# Tuning a minibinder against a Bifidobacterium lyase

The target is a putative lactoylglutathione lyase from Bifidobacterium, possibly just one domain of the protein. The site spans a helical face, the neighboring strands and nearby loops.

Target sequence: MIDHLTLHVRDVARSVAFYSAALEPLCYMVKAHHEPTLGLGARDGTAHADFYLSPAPGGACPPPTHIAFRARDRAQVRAFHRAALAAGGTDNGAPGPRPYHPGYYAAFVLDPDGNNIEAVTDWSHPVDPRGASDPGNPVPAMDRAAATAGATTES

Starting binder, 64 residues: SEERERAERLLRILFFAYEVTRGLKLSKEKQARILASAAEAYARTGDYTETFNRMLRAVRREAR

Modelled complex:
């Protein structure tokens, strides 16, 4: 498992404003502030932060990357998308099912630096009782050709 | 001293709040409300992380 990730950004204050809003529906909060770095993590009663924001070295922001955060259910995926757009993110894929593997439901937003930020829940999470049921696929068929960054799915 | 350390922690929160609110181009009136709310919360709790998160929630409310 990954213990933590550091994302280098052009403006830490701007990115903290974005991520604190966008990830709040996923129960994230600021956990650590070690100037010039700030860490966010899940509201779990610990001081652990797993997502850090640091200024880009020399002012040169690295090429955009893709990060996916686990959502508990489809409602959290939808709430992430609304919150991230309201915080000034750019829509990169509305909440909806994806063909990557069974039960995959995700939304995508570009952060202030163009990073593709995803919230996702899959077959290991409860589904809406009024929605499509998971047929119980023990070895999910996965479309590996469609498993790229996910930014190409506009439903 | 403890008093100095507490004041330094509050100033770090307020400097960060200033940068965030300026970057979002919030009005001086909205900025003042956010900073005052953060100072009040810190005076009440003495809790850096709680105050920092309250400040960010206030920024979100004022940016709507």
């Amino acid at each position: 498992m990954i213990d933590h990730l550091t994302l280098h950004v052009r403006d830490v204050a701007r990115s903290v404003a974005f991520y604190s809003a966008a990830l709040e529906p996923l129960c994230y909060m600021v956990k650590a502030h070690h100037e010039p770095t700030l860490g966010l993590g899940a509201r779990d009663g610990t001081a652990h932060a797993d997502f850090y924001l640091s200024p880009a070295p020399g002012g040169a922001c690295p090429p955009p990357t893709h990060i996916a955060f686990r959502a508990r259910d489809r409602a959290q995926v939808r709430a992430f998308h609304r919150a991230a757009l309201a915080a000034g993110g750019t829509d990169n894929g509305a909440p909806g099912p994806r063909p990557y593997h069974p039960g995959y439901y995700a939304a995508f937003v570009l952060d202030p630096d163009g990073n593709n930020i995803e919230a996702v829940t899959d077959w290991s999470h409860p589904v809406d009782p009024r929605g499509a049921s998971d047929p119980g696929n023990p070895v999910p068929a996965m479309d590996r050709a469609a498993a790229t960054a996910g930014a190409t799915t506009e439903s | 001293s403890e008093e100095r350390e507490r004041a330094e922690r509050l100033l770090r929160i307020l400097f960060f709040a200033y940068e965030v609110t300026r970057g979002l181009k919030l009005s001086k009136e909205k900025q003042a409300r956010i900073l005052a709310s953060a100072a009040e919360a810190y005076a009440r709790t003495g809790d850096y992380t709680e105050t920092f998160n309250r400040m960010l929630r206030a920024v979100r409310r004022e940016a709507r």

All structures and binding outcomes here were computed, with no affinity measurements behind them. Each trial was built on and compared with the working design, meaning the best one so far.

## The central contacts and their edges

Trial 1 combined Glu19Asp, Phe52Gln, Asn53Tyr and Leu56Phe. Binder Glu19 had grazed target Ala13, Phe52 had rested on target Val30, His33 and Leu38, Asn53 on target Met29 and Val30, and Leu56 on target Val16. The predicted effect was strongly negative. No reliable pose emerged, and the blame could not be divided among the mutations.

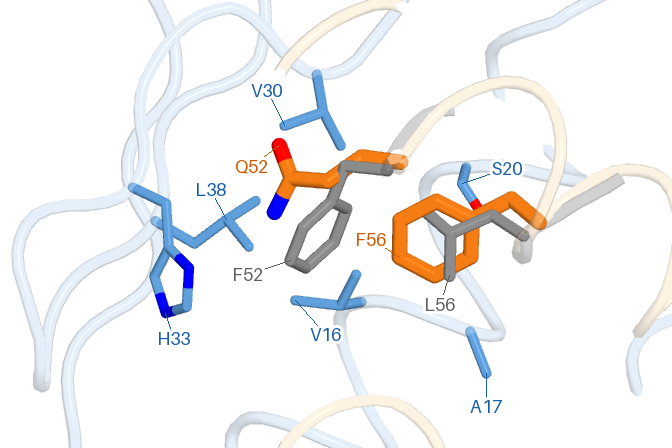
Phe52Gln and Leu56Phe laid onto the earlier pose near target Val16, Val30, His33 and Leu38, with old side chains gray, new ones orange and target residues blue. Only one of the repeated predictions is pictured each time, with dashes for its possible hydrogen bonds; only those that persist from model to model count as bonds in the text.

Trial 2 made Arg60Glu. The arginine, on binder helix 3, had hydrogen-bonded to the backbone of target Ser20 and touched Ala21. The variant came out far behind in the prediction, without a trustworthy pose. Glutamate cannot donate that bond, and its charge may have been repelled by target Glu24.

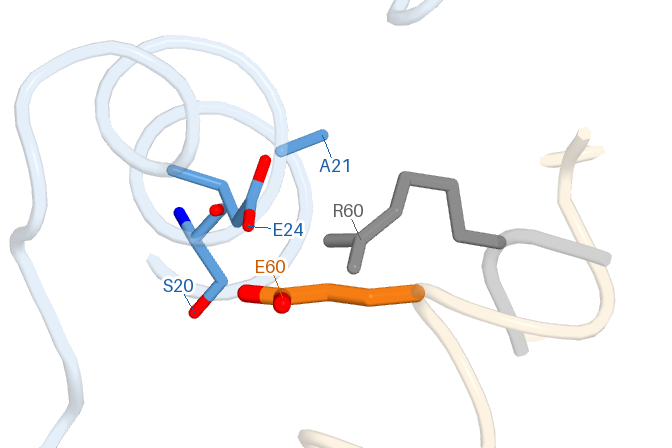
Arg60Glu beside target Ser20, Ala21 and Glu24.

Trial 3 paired Val20Ala with Leu24Lys on binder helix 1, where the valine had sat against target Ala13 and the leucine had brushed Ala17. The pair was predicted to be very harmful. Ala20 only skimmed target Ala17, and Lys24 found no lasting partner. Binder Phe16 gained target His33, but Leu56 lost target Val16. Reduced nonpolar cover over the target helix was a plausible cause.

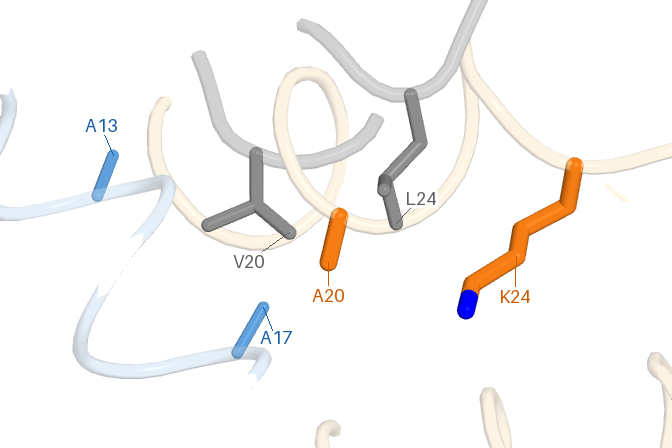
Val20Ala and Leu24Lys near target Ala13 and Ala17.

In trial 4 the mutations were Tyr48Phe and Arg57Glu. The tyrosine had both leaned on and hydrogen-bonded to target His33, while the arginine had no stable contact. The prediction put this variant far behind. Phe48 kept the packing without the bond, Glu57 stayed unengaged, and binder Thr49 picked up target Val30. The missing hydroxyl may have mattered, though the charge reversal could also have contributed.

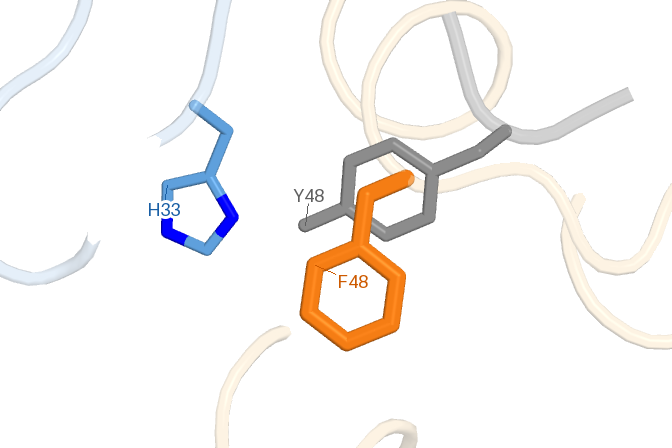
Tyr48Phe next to target His33.

Trial 5 tested Leu56His, replacing the leucine that lay against target Val16. The predicted effect was large and negative, and the pose was uncertain. A polar, flat ring probably suited that aliphatic surface poorly.

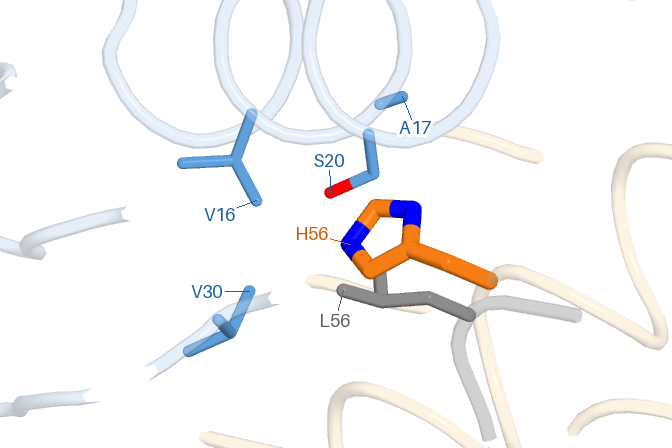
Leu56His among target Val16, Ala17, Ser20 and Val30.

Trial 6 lengthened an amide with Asn53Gln. The asparagine had touched target Met29 and Val30 and hydrogen-bonded to the Val30 backbone. This was predicted to be severely harmful, leaving no dependable pose. Backbone partners have little freedom to move, so the extra methylene may have carried the amide out of position.

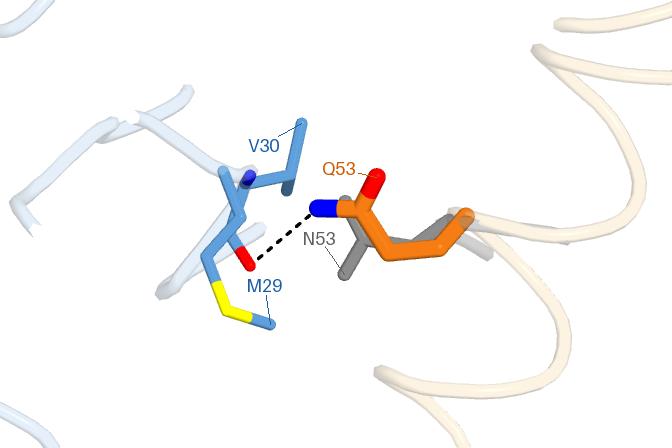
Asn53Gln beside target Met29 and Val30.

Trial 7 brought together Leu24Trp and Arg60Thr. The leucine had just reached target Ala17, and the arginine had engaged target Ser20 and Ala21. The result fell far behind in the prediction. Trp24 bonded to the target's Arg14 backbone and pressed on Arg14, Ala17, Phe18 and Ala87. Thr60 bonded to the target's Ala17 backbone and met Ala21 and Ala87. These added contacts did not explain the loss, although they suggested that the binder had shifted.

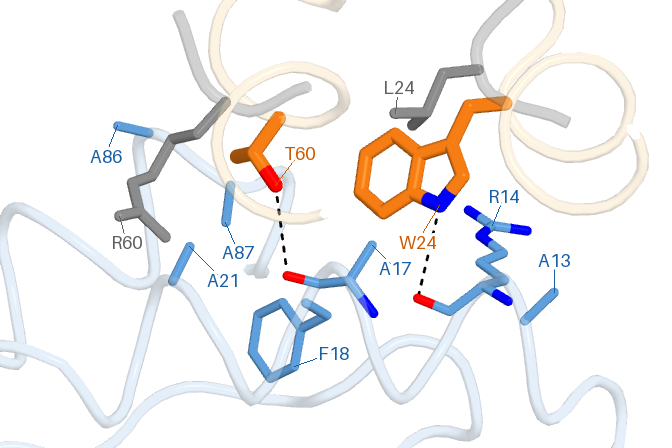
Arg60Thr and Leu24Trp with target Arg14, Ala17, Phe18, Ala21 and Ala87.

Trial 8 introduced Leu56Tyr at the contact with target Val16. Its predicted effect was heavily negative, and no credible pose was found. As with histidine, a rigid ring seemed a poor substitute for leucine's branched shape.

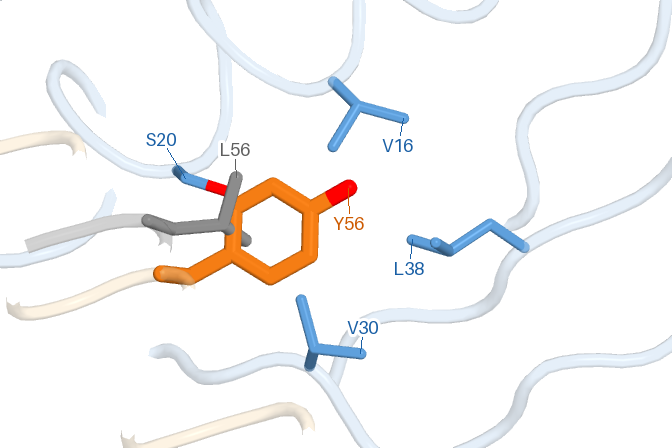
Leu56Tyr near target Val16, Ser20, Val30 and Leu38.

## The strands around target His33

Trial 9 enlarged a ring with Phe52Trp. The phenylalanine had nestled against target Val30, His33 and Leu38. Tryptophan was predicted to be highly harmful, and the binder could not be placed with confidence. The indole was probably too bulky for the space.

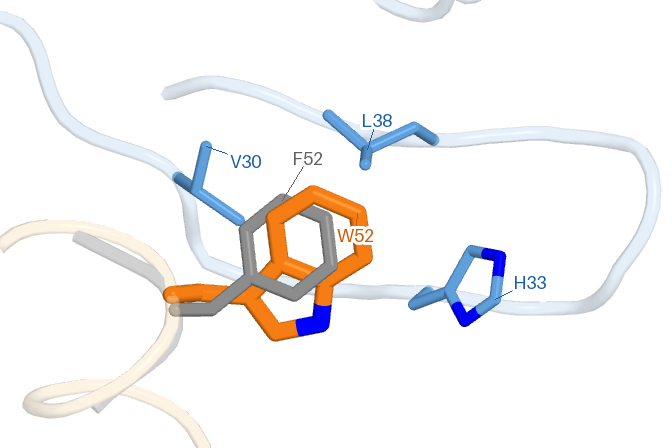
Phe52Trp among target Val30, His33 and Leu38.

Trial 10 made Tyr48Glu, replacing the ring that had packed and hydrogen-bonded with target His33. It was predicted to be harmless, about level with the working design, and was not adopted. Glu48 kept a hydrogen bond to the histidine without the packing, and binder Arg60 gained a bond to target Ser20. Set beside trial 4, this suggested that a polar partner for the histidine mattered more than a ring.

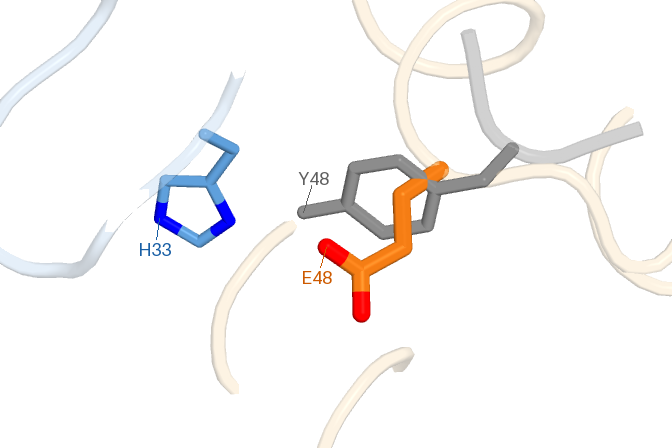
Tyr48Glu facing target His33.

## The target helix, from Ala13 to Glu24

Trial 11 combined Leu56Val and Arg60Gln, where leucine had covered target Val16 and arginine had met target Ser20 and Ala21. The pair came out far behind in the prediction, with no convincing pose. Valine may have been too short for the contact, but neither mutation was tested alone.

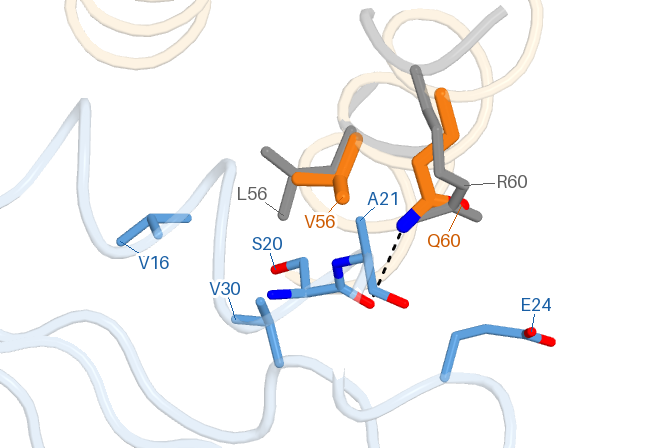
Arg60Gln and Leu56Val near target Val16, Ser20, Ala21 and Glu24.

Trial 12 comprised Glu19Gln, Leu24Val, Arg57Met and Arg60Pro. Binder Glu19 and Leu24 had lightly touched target Ala13 and Ala17 respectively, Arg57 had no regular partner, and Arg60 had bonded to the target's Ser20 backbone. The predicted effect was sharply negative, and the pose was unresolved. Proline, which disrupts helices and cannot donate a hydrogen bond, was only one possible culprit.

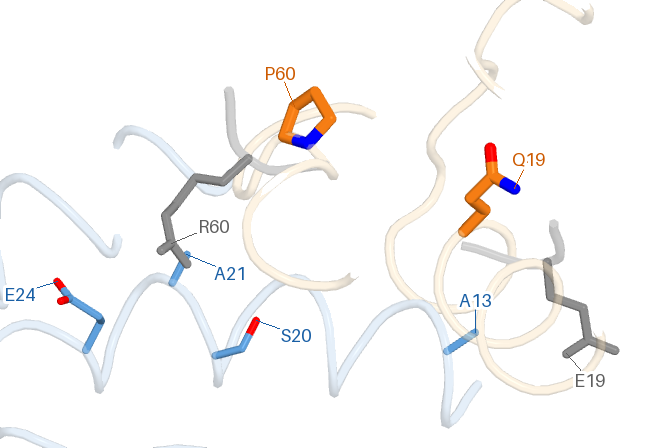
Arg60Pro and Glu19Gln laid onto the earlier pose beside target Ala13, Ser20, Ala21 and Glu24.

Trial 13 added a methyl group with Gly23Ala, at a helix 1 position that had made no lasting target contact. This was predicted to be helpful, and the variant became the working design. Ala23 rested on target Arg14, while binder Phe16 gained target His33 and Leu24 settled onto target Ala17. The methyl probably filled a small gap, and alanine may also have steadied the helix.

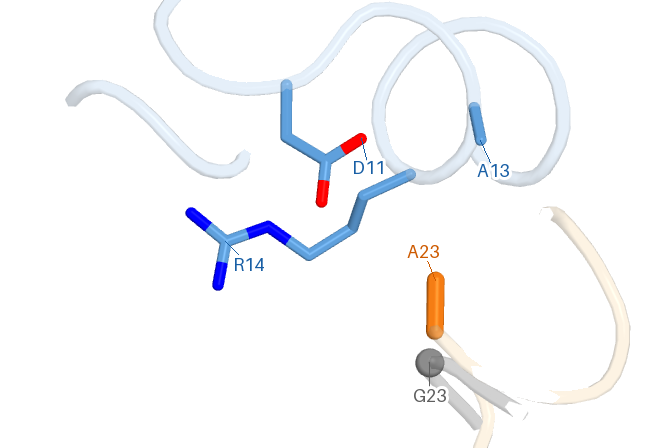
Gly23Ala near target Asp11, Ala13 and Arg14.

## The strand face and the Glu35 loop

Trial 14 paired Thr49Ile with Phe52Ile. In the working design, the threonine had only skimmed target Met29, Val30 and Lys31, while the phenylalanine lay on target Val30, His33 and Leu38. The pair came out ahead in the prediction, and both were carried forward. Ile49 packed along target Val30, Lys31 and Ala32, whereas Ile52 retained only Val30. Binder Ala23 gained target Ala13, and Phe16 lost target Val12 and Ala13. Fuller nonpolar coverage of the strand was a likely reason, though neither isoleucine could be credited separately.

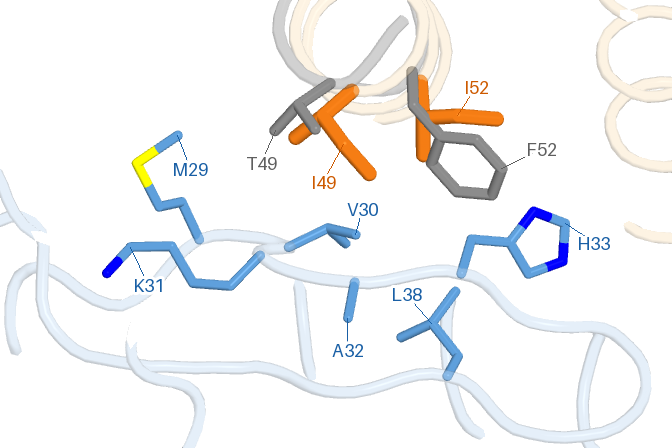
Thr49Ile and Phe52Ile against target Val30, Lys31, Ala32, His33 and Leu38.

Trial 15 made Leu11Arg, Phe16Leu, Glu19Leu and Arg57Lys. Binder Phe16 had contacted target Val16, His33 and Leu38, Glu19 had grazed target Ala13, and Leu11 and Arg57 had no stable partners. The predicted effect was positive, so the whole set entered the working design. Arg11 formed a salt bridge with target Glu35, and Leu16 kept target His33 and Leu38. Leu19 still only grazed target Ala13, and Lys57 remained free. Binder Ile52 regained target His33, while binder Glu8 ended up close to the like-charged target Glu35. The salt bridge offered a plausible explanation, but it was never isolated.

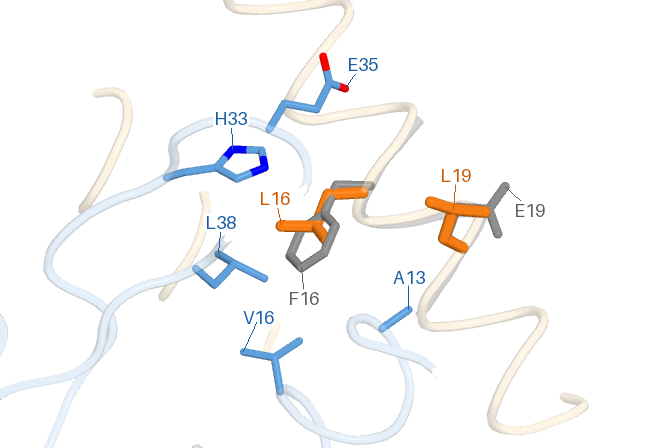
Phe16Leu and Glu19Leu with target Ala13, Val16, His33, Glu35 and Leu38.

## The rim at target Ser20

Trial 16 tested Arg60Asn, replacing the arginine that bonded to the target's Ser20 backbone and touched Ala21. The predicted effect was roughly neutral, and the working design kept its arginine. Asn60 still hydrogen-bonded to target Ser20 and packed on Ala21. In this background, a suitably placed neutral donor apparently did as well as a positive charge.

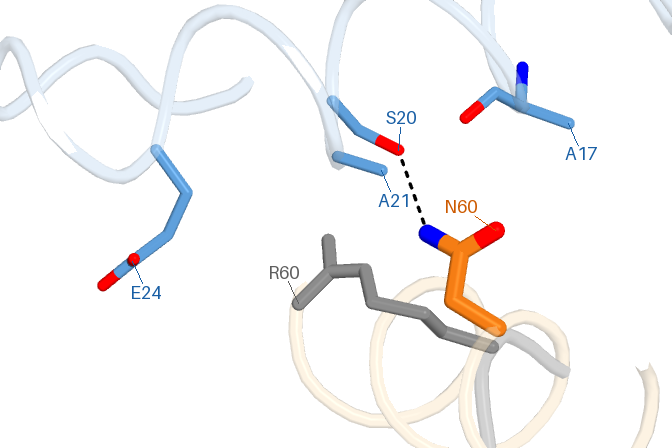
Arg60Asn beside target Ala17, Ser20, Ala21 and Glu24.

## What the target wants

The best design came from trial 15 and carried Leu11Arg, Phe16Leu, Glu19Leu, Gly23Ala, Thr49Ile, Phe52Ile and Arg57Lys. It came out far ahead of the start in the prediction, with a confidently modelled interface.

Final binder: SEERERAERLRRILFLAYLVTRALKLSKEKQARILASAAEAYARTGDYIETINRMLKAVRREAR

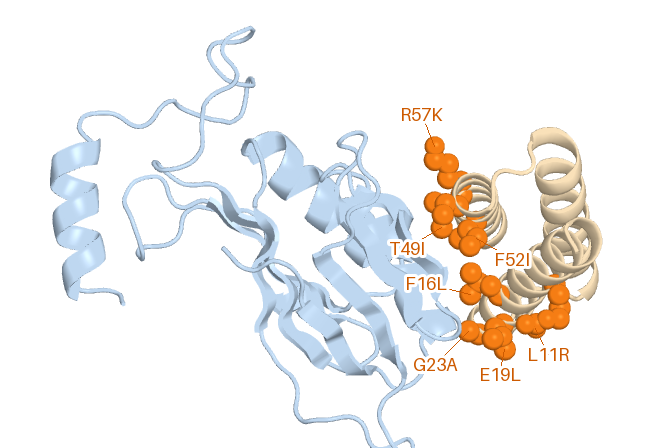
The final complex, with the target pale blue, the binder pale orange and side chains that differ from the start as orange spheres.

The predictions favored modest aliphatic side chains through the center. Binder Val20, Ala23 and Leu24 covered target Ala13, Arg14 and Ala17, while binder Leu56 met target Val16 and Ser20. Binder Leu16, Ile49 and Ile52 covered the strands at target Val30 to His33 and Leu38.

Around that center, the predictions favored well-placed polar groups: binder Asn53 for the target's Val30 backbone, tyrosine or glutamate at binder position 48 for target His33, and arginine or asparagine at binder position 60 for target Ser20. Binder Arg11 paired with target Glu35, though its benefit was seen only alongside other mutations.

The changes to avoid, going by the single-mutation predictions, were histidine or tyrosine at binder position 56, tryptophan at 52, glutamine at 53 and glutamate at 60.